User: The target is a DUF2267 domain-containing protein from unclassified Brevundimonas.

Target sequence: MSETQLPIAGLIKIACIRSGLDADTVTRILTFALGLVDRHAAPEAARRLYDAVPGSEALARSPAAGPQKSGGGLFSGIMRGAAGLSGPAISEAMGAADALKKDGVDRDTLSRTLKATRRAVEFKTGHDFVGDALKTIPGVGKLMGAD

Starting minibinder: PSDAEKERVIAKHRRKLDHHLASNPGLSPASRAFREVLFRRLERPVHAARTDDDVREAADYFLALLN

Modelled complex:
């Protein structure tokens, strides 16, 4: 592994430290997030992230990374799109958040965990590869700007 | 945190880095230089920190790289 890379196991470890969540829960959070990147981010930005975080592509393409549907349906996705919140990526993000909440991960903890993940990658690699990938996903970039 | 507290944290982590480098004499010059870069990446956020948690966050990232 290059010294300028952050292997997925190291990322999970840091996220556990910052969130207080166990490794299985952090792994599930990261797997949902990586799946979203794999399906919706610009391919070049996703590739750069995968190269920076060895093991992340395998998680992103695993069955567990599959889209989680929100109960809000197509109408809610259309209304969010009209307000500048793009449809399919936002719907999948909300579905993932809903699934995690059922497992006891509230929205605030989820937000802090993902923020710590993004910052850890930038700290180790010197570049915000997570932020770059997320900025290419329609609608998601606006949500990140709120943080 | 006060400037004095920030300097104490930076000095503490400098000592941890020096111990790590001394304990790993087989590291290449490039690997040693990279760890010096990571230490500088700790310094900036610590100096900019507004809360004790901001300092702990920077330290957590740096320390995880020494394991």
């Amino acid at each position: 592994m290059s010294e300028t890379q952050l292997p997925i196991a190291g990322l999970i470890k840091i996220a556990c430290i910052r969130s207080g969540l166990d490794a299985d829960t952090v792994t599930r959070i990261l797997t949902f997030a990586l799946g979203l990147v794999d399906r919706h981010a610009a391919p070049e930005a996703a590739r750069r992230l995968y190269d920076a975080v060895p093991g992340s592509e395998a998680l992103a393409r695993s069955p567990a990374a599959g889209p989680q549907k929100s109960g809000g349906g197509l109408f809610s996705g259309i209304m969010r799109g009209a307000a500048g919140l793009s449809g399919p990526a936002i719907s999948e993000a909300m579905g993932a958040a809903d699934a995690l909440k059922k497992d006891g991960v509230d929205r605030d903890t989820l937000s802090r965990t993902l923020k710590a993940t993004r910052r850890a990658v930038e700290f180790k690699t010197g570049h915000d590869f997570v932020g770059d990938a997320l900025k290419t996903i329609p609608g998601v970039g606006k949500l990140m700007g709120a943080d | 945190p006060s400037d004095a507290e920030k300097e104490r944290v930076i000095a503490k982590h400098r000592r941890k880095l020096d111990h790590h480098l001394a304990s790993n004499p087989g590291l290449s010059p490039a690997s040693r230089a990279f760890r010096e870069v990571l230490f500088r990446r700790l310094e900036r956020p610590v100096h900019a920190a507004r809360t004790d948690d901001d300092v702990r966050e920077a330290a957590d990232y740096f320390l995880a790289l020494l394991n």

All structures and outcomes here are model predictions, untested by experiment. Should binder mutation H20F go into affinity maturation?

Reply: Yes; predicted binding improves greatly, making this the best design so far. Neither histidine nor phenylalanine at this helix 1 position keeps a steady hold on the target, so contacts don't explain the gain.

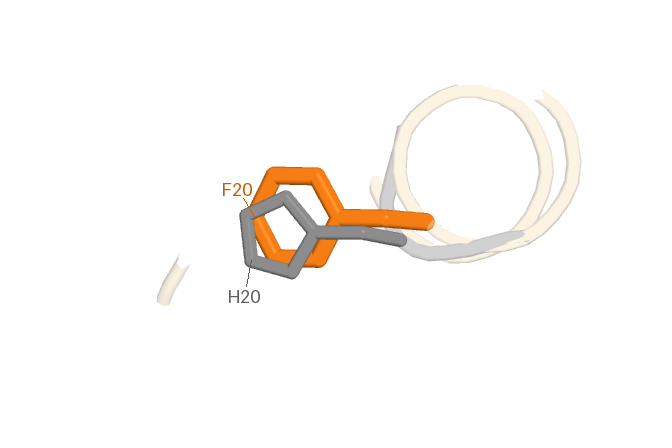
H20F, with the old side chain gray and the new orange; target residues, blue in other close-ups, are too distant to appear. In every panel, a dashed line is a polar contact in that particular model; some don't hold up in repeat predictions, and the text doesn't count them.

User: What's the binding verdict on A58R with Y61S?

Reply: Unfavorable: much weaker predicted binding, with no reliable pose. On helix 3, A58 grazes target F123, while Y61 lies against target I14, R18, R119, A120 and F123. Losing that ring or adding a bulky positive charge could be responsible.

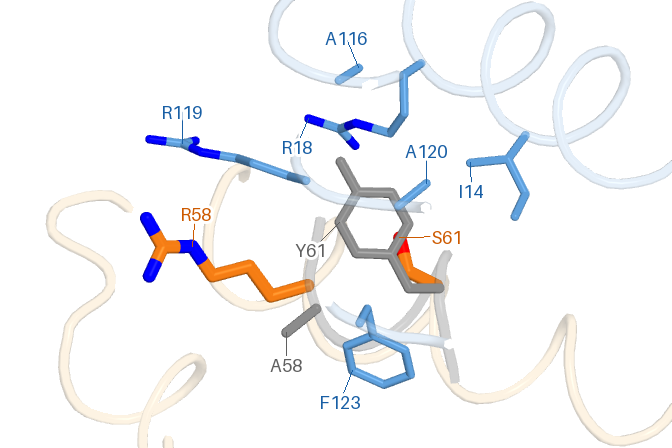
Y61S and A58R overlaid on the earlier pose, near target I14, R119 and F123.

User: How does V37L with D53R rank against the best design so far?

Reply: Far below it in predicted binding, with no convincing placement. V37 on helix 2 has no lasting target contact, but D53 on helix 3 forms a salt bridge with target R18. Arginine probably turns that attraction into repulsion, though V37L may contribute.

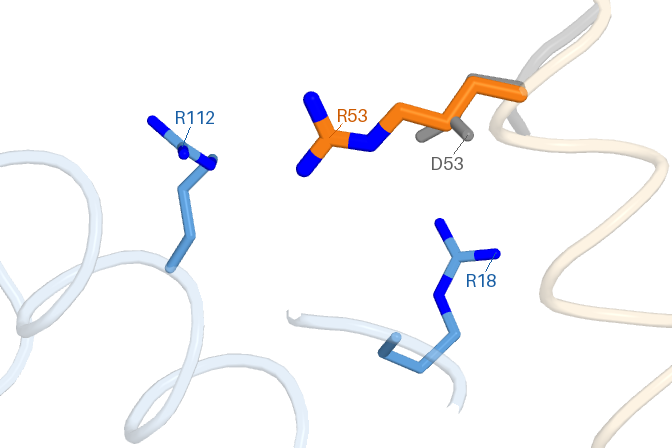
D53R overlaid on the earlier pose, near target R18 and R112.

User: True or false: F62T changes binding very little.

Reply: False; predicted binding deteriorates sharply, and the pose becomes uncertain. F62 only brushes target F123, so its ring may matter more for supporting the binder's own helices.

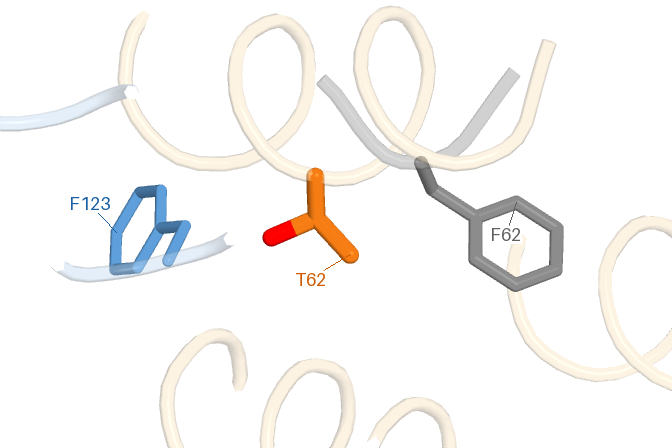
F62T beside target F123.

User: Should V37R, L42V and D60V go forward?

Reply: No; they seem to undermine modelled binding severely, leaving no dependable pose. V37 has no steady target partner and L42 skims target F123, but D60 rests on target I17 and pairs with R18. Valine cannot form that salt bridge, one plausible cause among the three mutations.

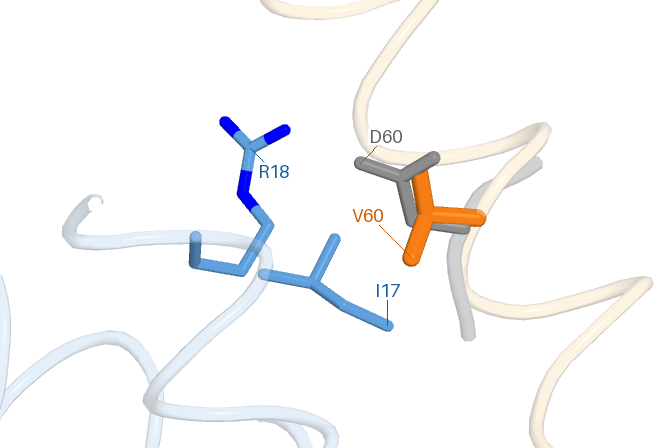
D60V overlaid on the earlier pose, beside target I17 and R18.

User: What's the verdict on E57F with Y61F?

Reply: Favorable: stronger predicted binding, and both are carried forward. Position 57 trades its salt bridge with target R119 for packing across R18, R119, A120 and F123. Position 61 loses its hydrogen bond to the target's A116 backbone but reaches L6 and K124 as the pose shifts. Added nonpolar contact may outweigh the lost polar bonds.

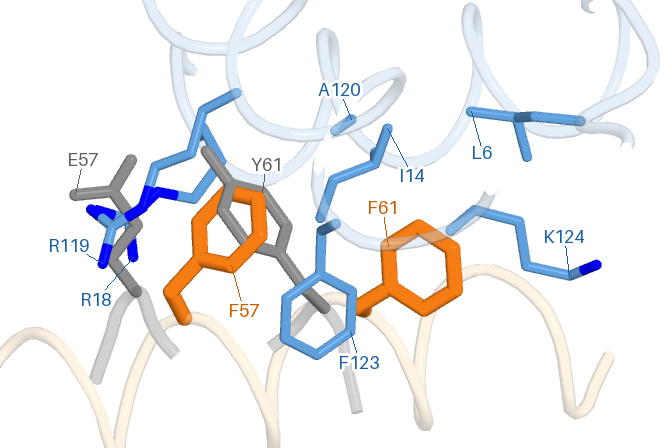
Y61F and E57F among target L6, I14, R119 and F123.

User: Where does the mutant with F34M, D53E and F61M rank?

Reply: Above the best design so far in predicted binding, so it takes over. On helix 2, M34 reaches target M1, whereas F34 has no steady partner. E53 preserves the salt bridges to target R18 and R119. Flexible M61 keeps target I14, A120 and F123 but releases L6 and K124. No single mutation can claim the gain.

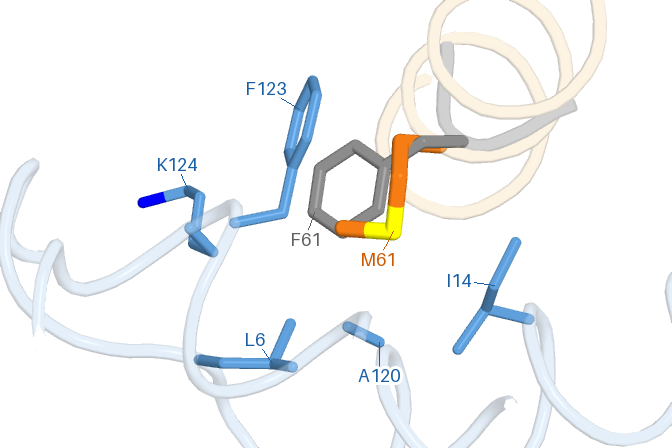
F61M near target I14, A120 and F123.

User: True or false: M61F alone makes little difference.

Reply: False; predicted binding falls steeply. M61 sits against target I14, A120 and F123, while the mutant has no trustworthy pose. Phenylalanine is tolerated alongside F34 and D53, so its fit apparently depends on the surrounding binder residues.

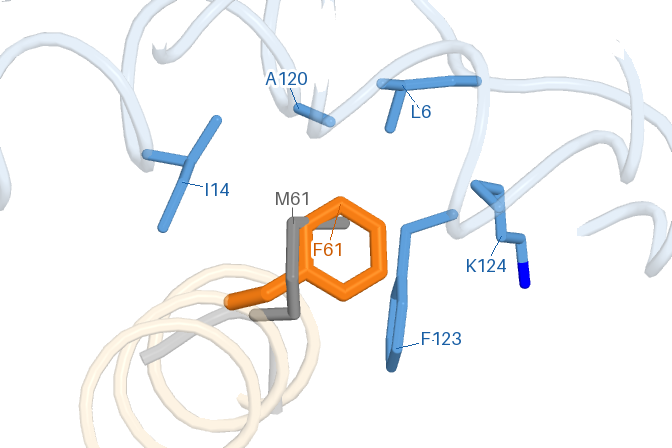
M61F near target I14, A120 and F123.

User: Should M61F go forward together with E53D and F57E?

Reply: Optional; predicted binding seems about the same, and the best design so far stays. In a shifted pose, D53 bridges only to target R18, E57 bridges to both R18 and R119, and F61 adds target A116 and R119 to methionine's contacts. The accompanying mutations appear to accommodate the ring.

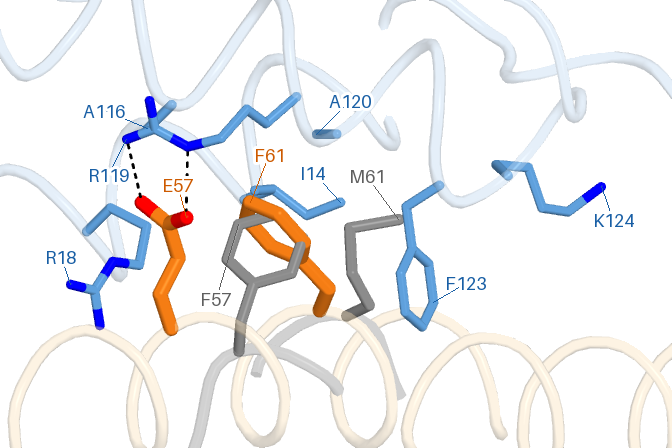
M61F and F57E near target R18, R119 and F123.

User: What's the verdict on P45I, F57E and M61F?

Reply: Favorable: much stronger predicted binding, making this the best design so far. The pose shifts, E57 pairs with target R18 and R119, and F61 covers target I14, R18, R119, A120 and F123. Like proline, I45 touches target F123, but it may suit helix 2 better. Only I45 and E53 distinguish this from the previous mutant, so the advantage presumably lies with one or both.

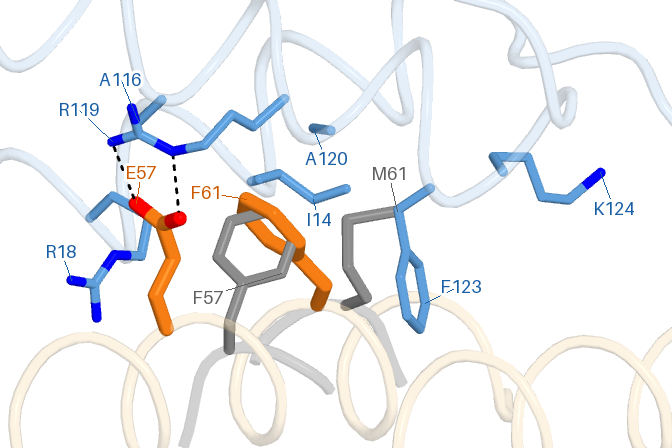
M61F and F57E in the mutant carrying P45I, near target I14, R18, R119 and F123.

User: How do L42K, I45L and E57M rank together?

Reply: Far below the best design so far in predicted binding, without a credible pose. L42 and I45 both contact target F123, where lysine's charge seems ill suited, and methionine cannot replace E57's salt bridges.

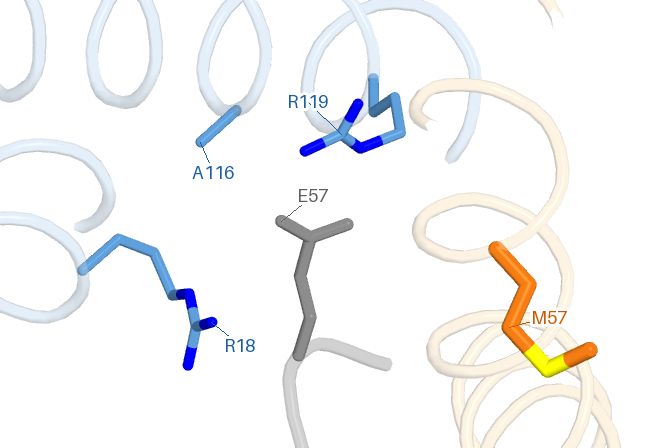
E57M overlaid on the earlier pose, near target R18 and R119.

User: True or false: I45Y with F61W hardly changes binding.

Reply: False; expected binding deteriorates greatly, and no clear pose emerges. I45 and F61 both fit against target F123, and larger aromatic side chains may overcrowd that patch.

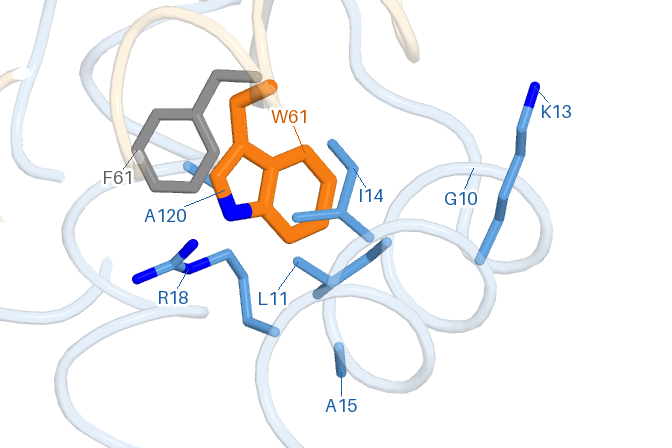
F61W overlaid on the earlier pose, near target I14, R18 and A120.

User: Should I45V, F61Y and A64W enter affinity maturation?

Reply: No; predicted binding suffers badly, and the placement is unresolved. Valine shortens a side chain touching target F123, tyrosine adds a polar hydroxyl, and tryptophan demands room where A64 nestles against target I14. Crowding is plausible, but the effects can't be separated.

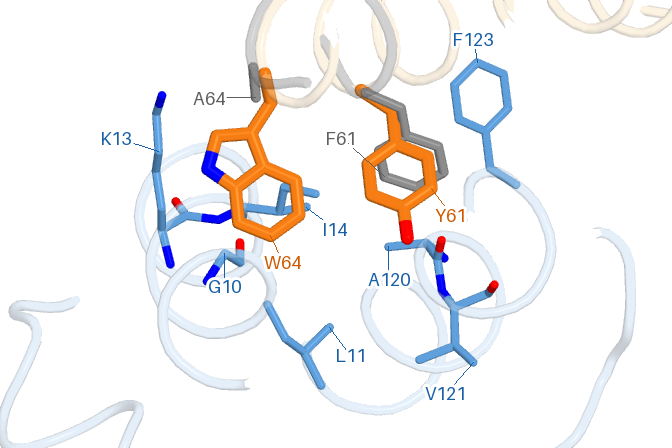
F61Y and A64W overlaid on the earlier pose, near target K13, I14 and F123.

User: What's the verdict on S31G, L38P and E57R?

Reply: Unfavorable: far weaker predicted binding, with no settled pose. Glycine lacks the hydroxyl of S31, which hydrogen-bonds to target E3. Proline may distort helix 2 where L38 meets target F123 and K124, and R57 would face the positive target R18 and R119.

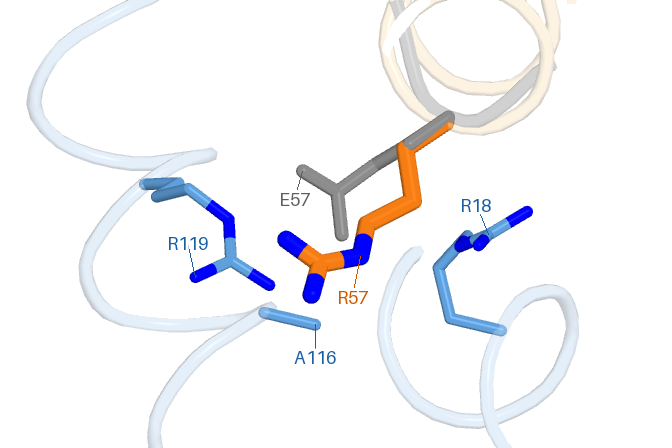
E57R overlaid on the earlier pose, facing target R18 and R119.

User: Where does the mutant with E57D, A58D and A64F rank?

Reply: Far below the best design so far in modelled binding. The pose moves: D57 pairs with target K115 instead of R18 and R119, D58 takes up target R119, and F64 touches target I14 and I17 without alanine's backbone hydrogen bond to K13. The new contacts apparently fail to compensate.

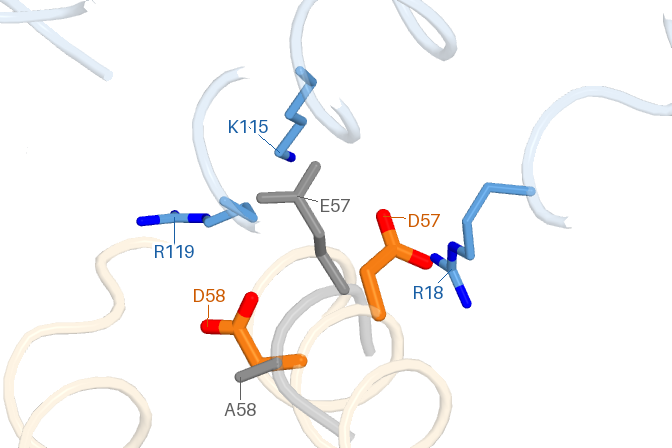
E57D and A58D near target R18, K115 and R119, with the old binder overlaid on the new pose.

User: True or false: A58L, D60E and F62L leave binding much as it is.

Reply: False; predicted binding drops sharply. The binder shifts, with L58 against target R119 and L62 still on target F123. E60 loses aspartate's contacts with target I17 and R18, so keeping a charge doesn't guarantee keeping its salt bridge.

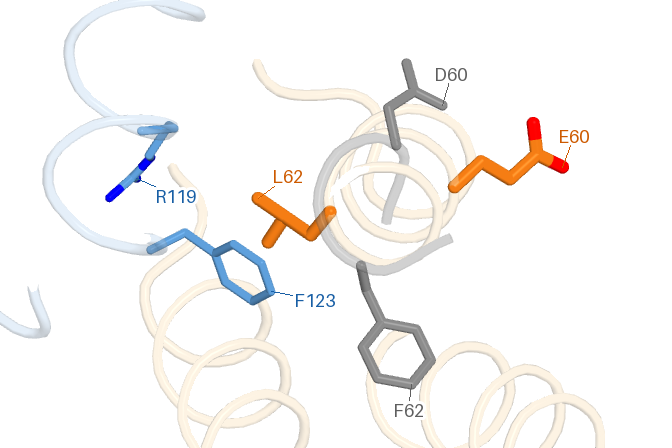
D60E and F62L with target R119 and F123, the old binder overlaid on the new pose.

User: Should R41K go forward?

Reply: No; it seems to weaken predicted binding. From helix 2, R41 hydrogen-bonds to the target backbone at F123 and K124, whereas lysine holds only F123. Arginine's broad, forked tip probably spans the two better. E57's salt bridge to target R18 also disappears.

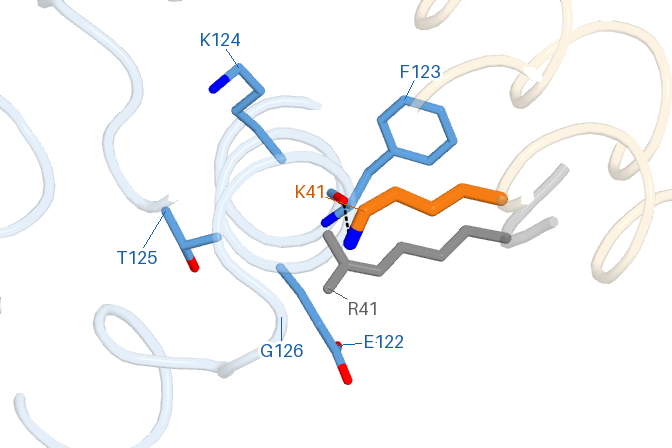
R41K beside target residues E122 through G126.

User: What's the verdict on L38Y, E57K and F61Y?

Reply: Unfavorable: much weaker predicted binding, and no reliable placement. K57 reverses the charge facing target R18 and R119, while Y38 may crowd target F123 and K124. The starting design accommodates Y61, so tyrosine there isn't necessarily the cause.

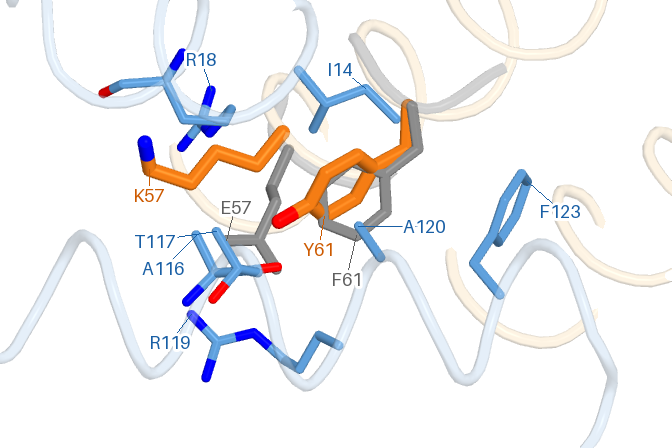
F61Y and E57K overlaid on the earlier pose, near target R18, R119 and F123.

User: How does F61I with L65F rank?

Reply: Far below the best design so far in predicted binding. I61 loses contact with target R18, while F65 adds target L6 and A120 to leucine's contacts with I14, F123 and K124. E57 also loses its bridge to target R18, suggesting that extra packing cannot make up for a looser hold there.

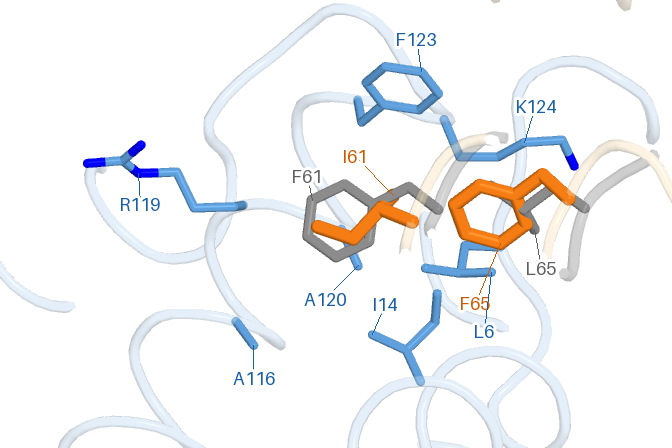
F61I and L65F among target L6, I14, A120 and F123.

User: Which design is best overall, and what does this target want?

Reply: The best carries H20F, F34M, P45I, D53E and Y61F, and is predicted to bind far better than the start.

Final sequence: PSDAEKERVIAKHRRKLDHFLASNPGLSPASRAMREVLFRRLERIVHAARTDEDVREAADFFLALLN

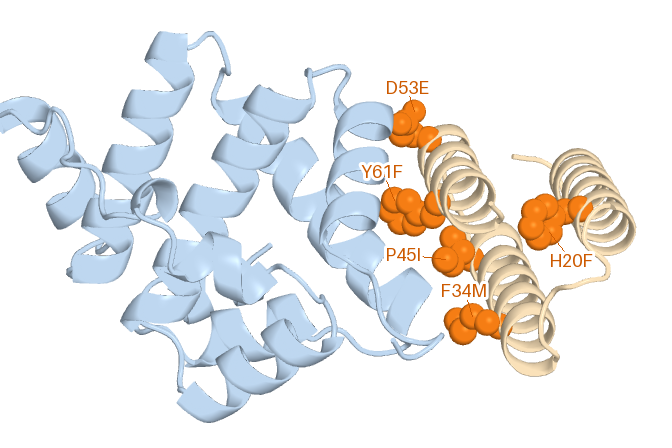
The final complex, with the target pale blue, the binder pale orange and side chains that differ from the start as orange spheres.

The predictions favor a nonpolar cluster of binder L38, L42, I45, F61, F62 and L65 around target F123, with small A64 against target I14. Position 61 takes phenylalanine or methionine depending on its neighbors. Acidic E53, E57 and D60 engage target R18, with E57 also holding target R119. R41 grips the target backbone, S31 and M34 meet target E3, and F20 helps from outside the interface.

They disfavor lysine at binder position 41 and threonine at 62. Combined mutations also argue, less conclusively, against positive charges at 53 or 57, proline at 38, and oversized side chains at 45, 58, 61 or 64.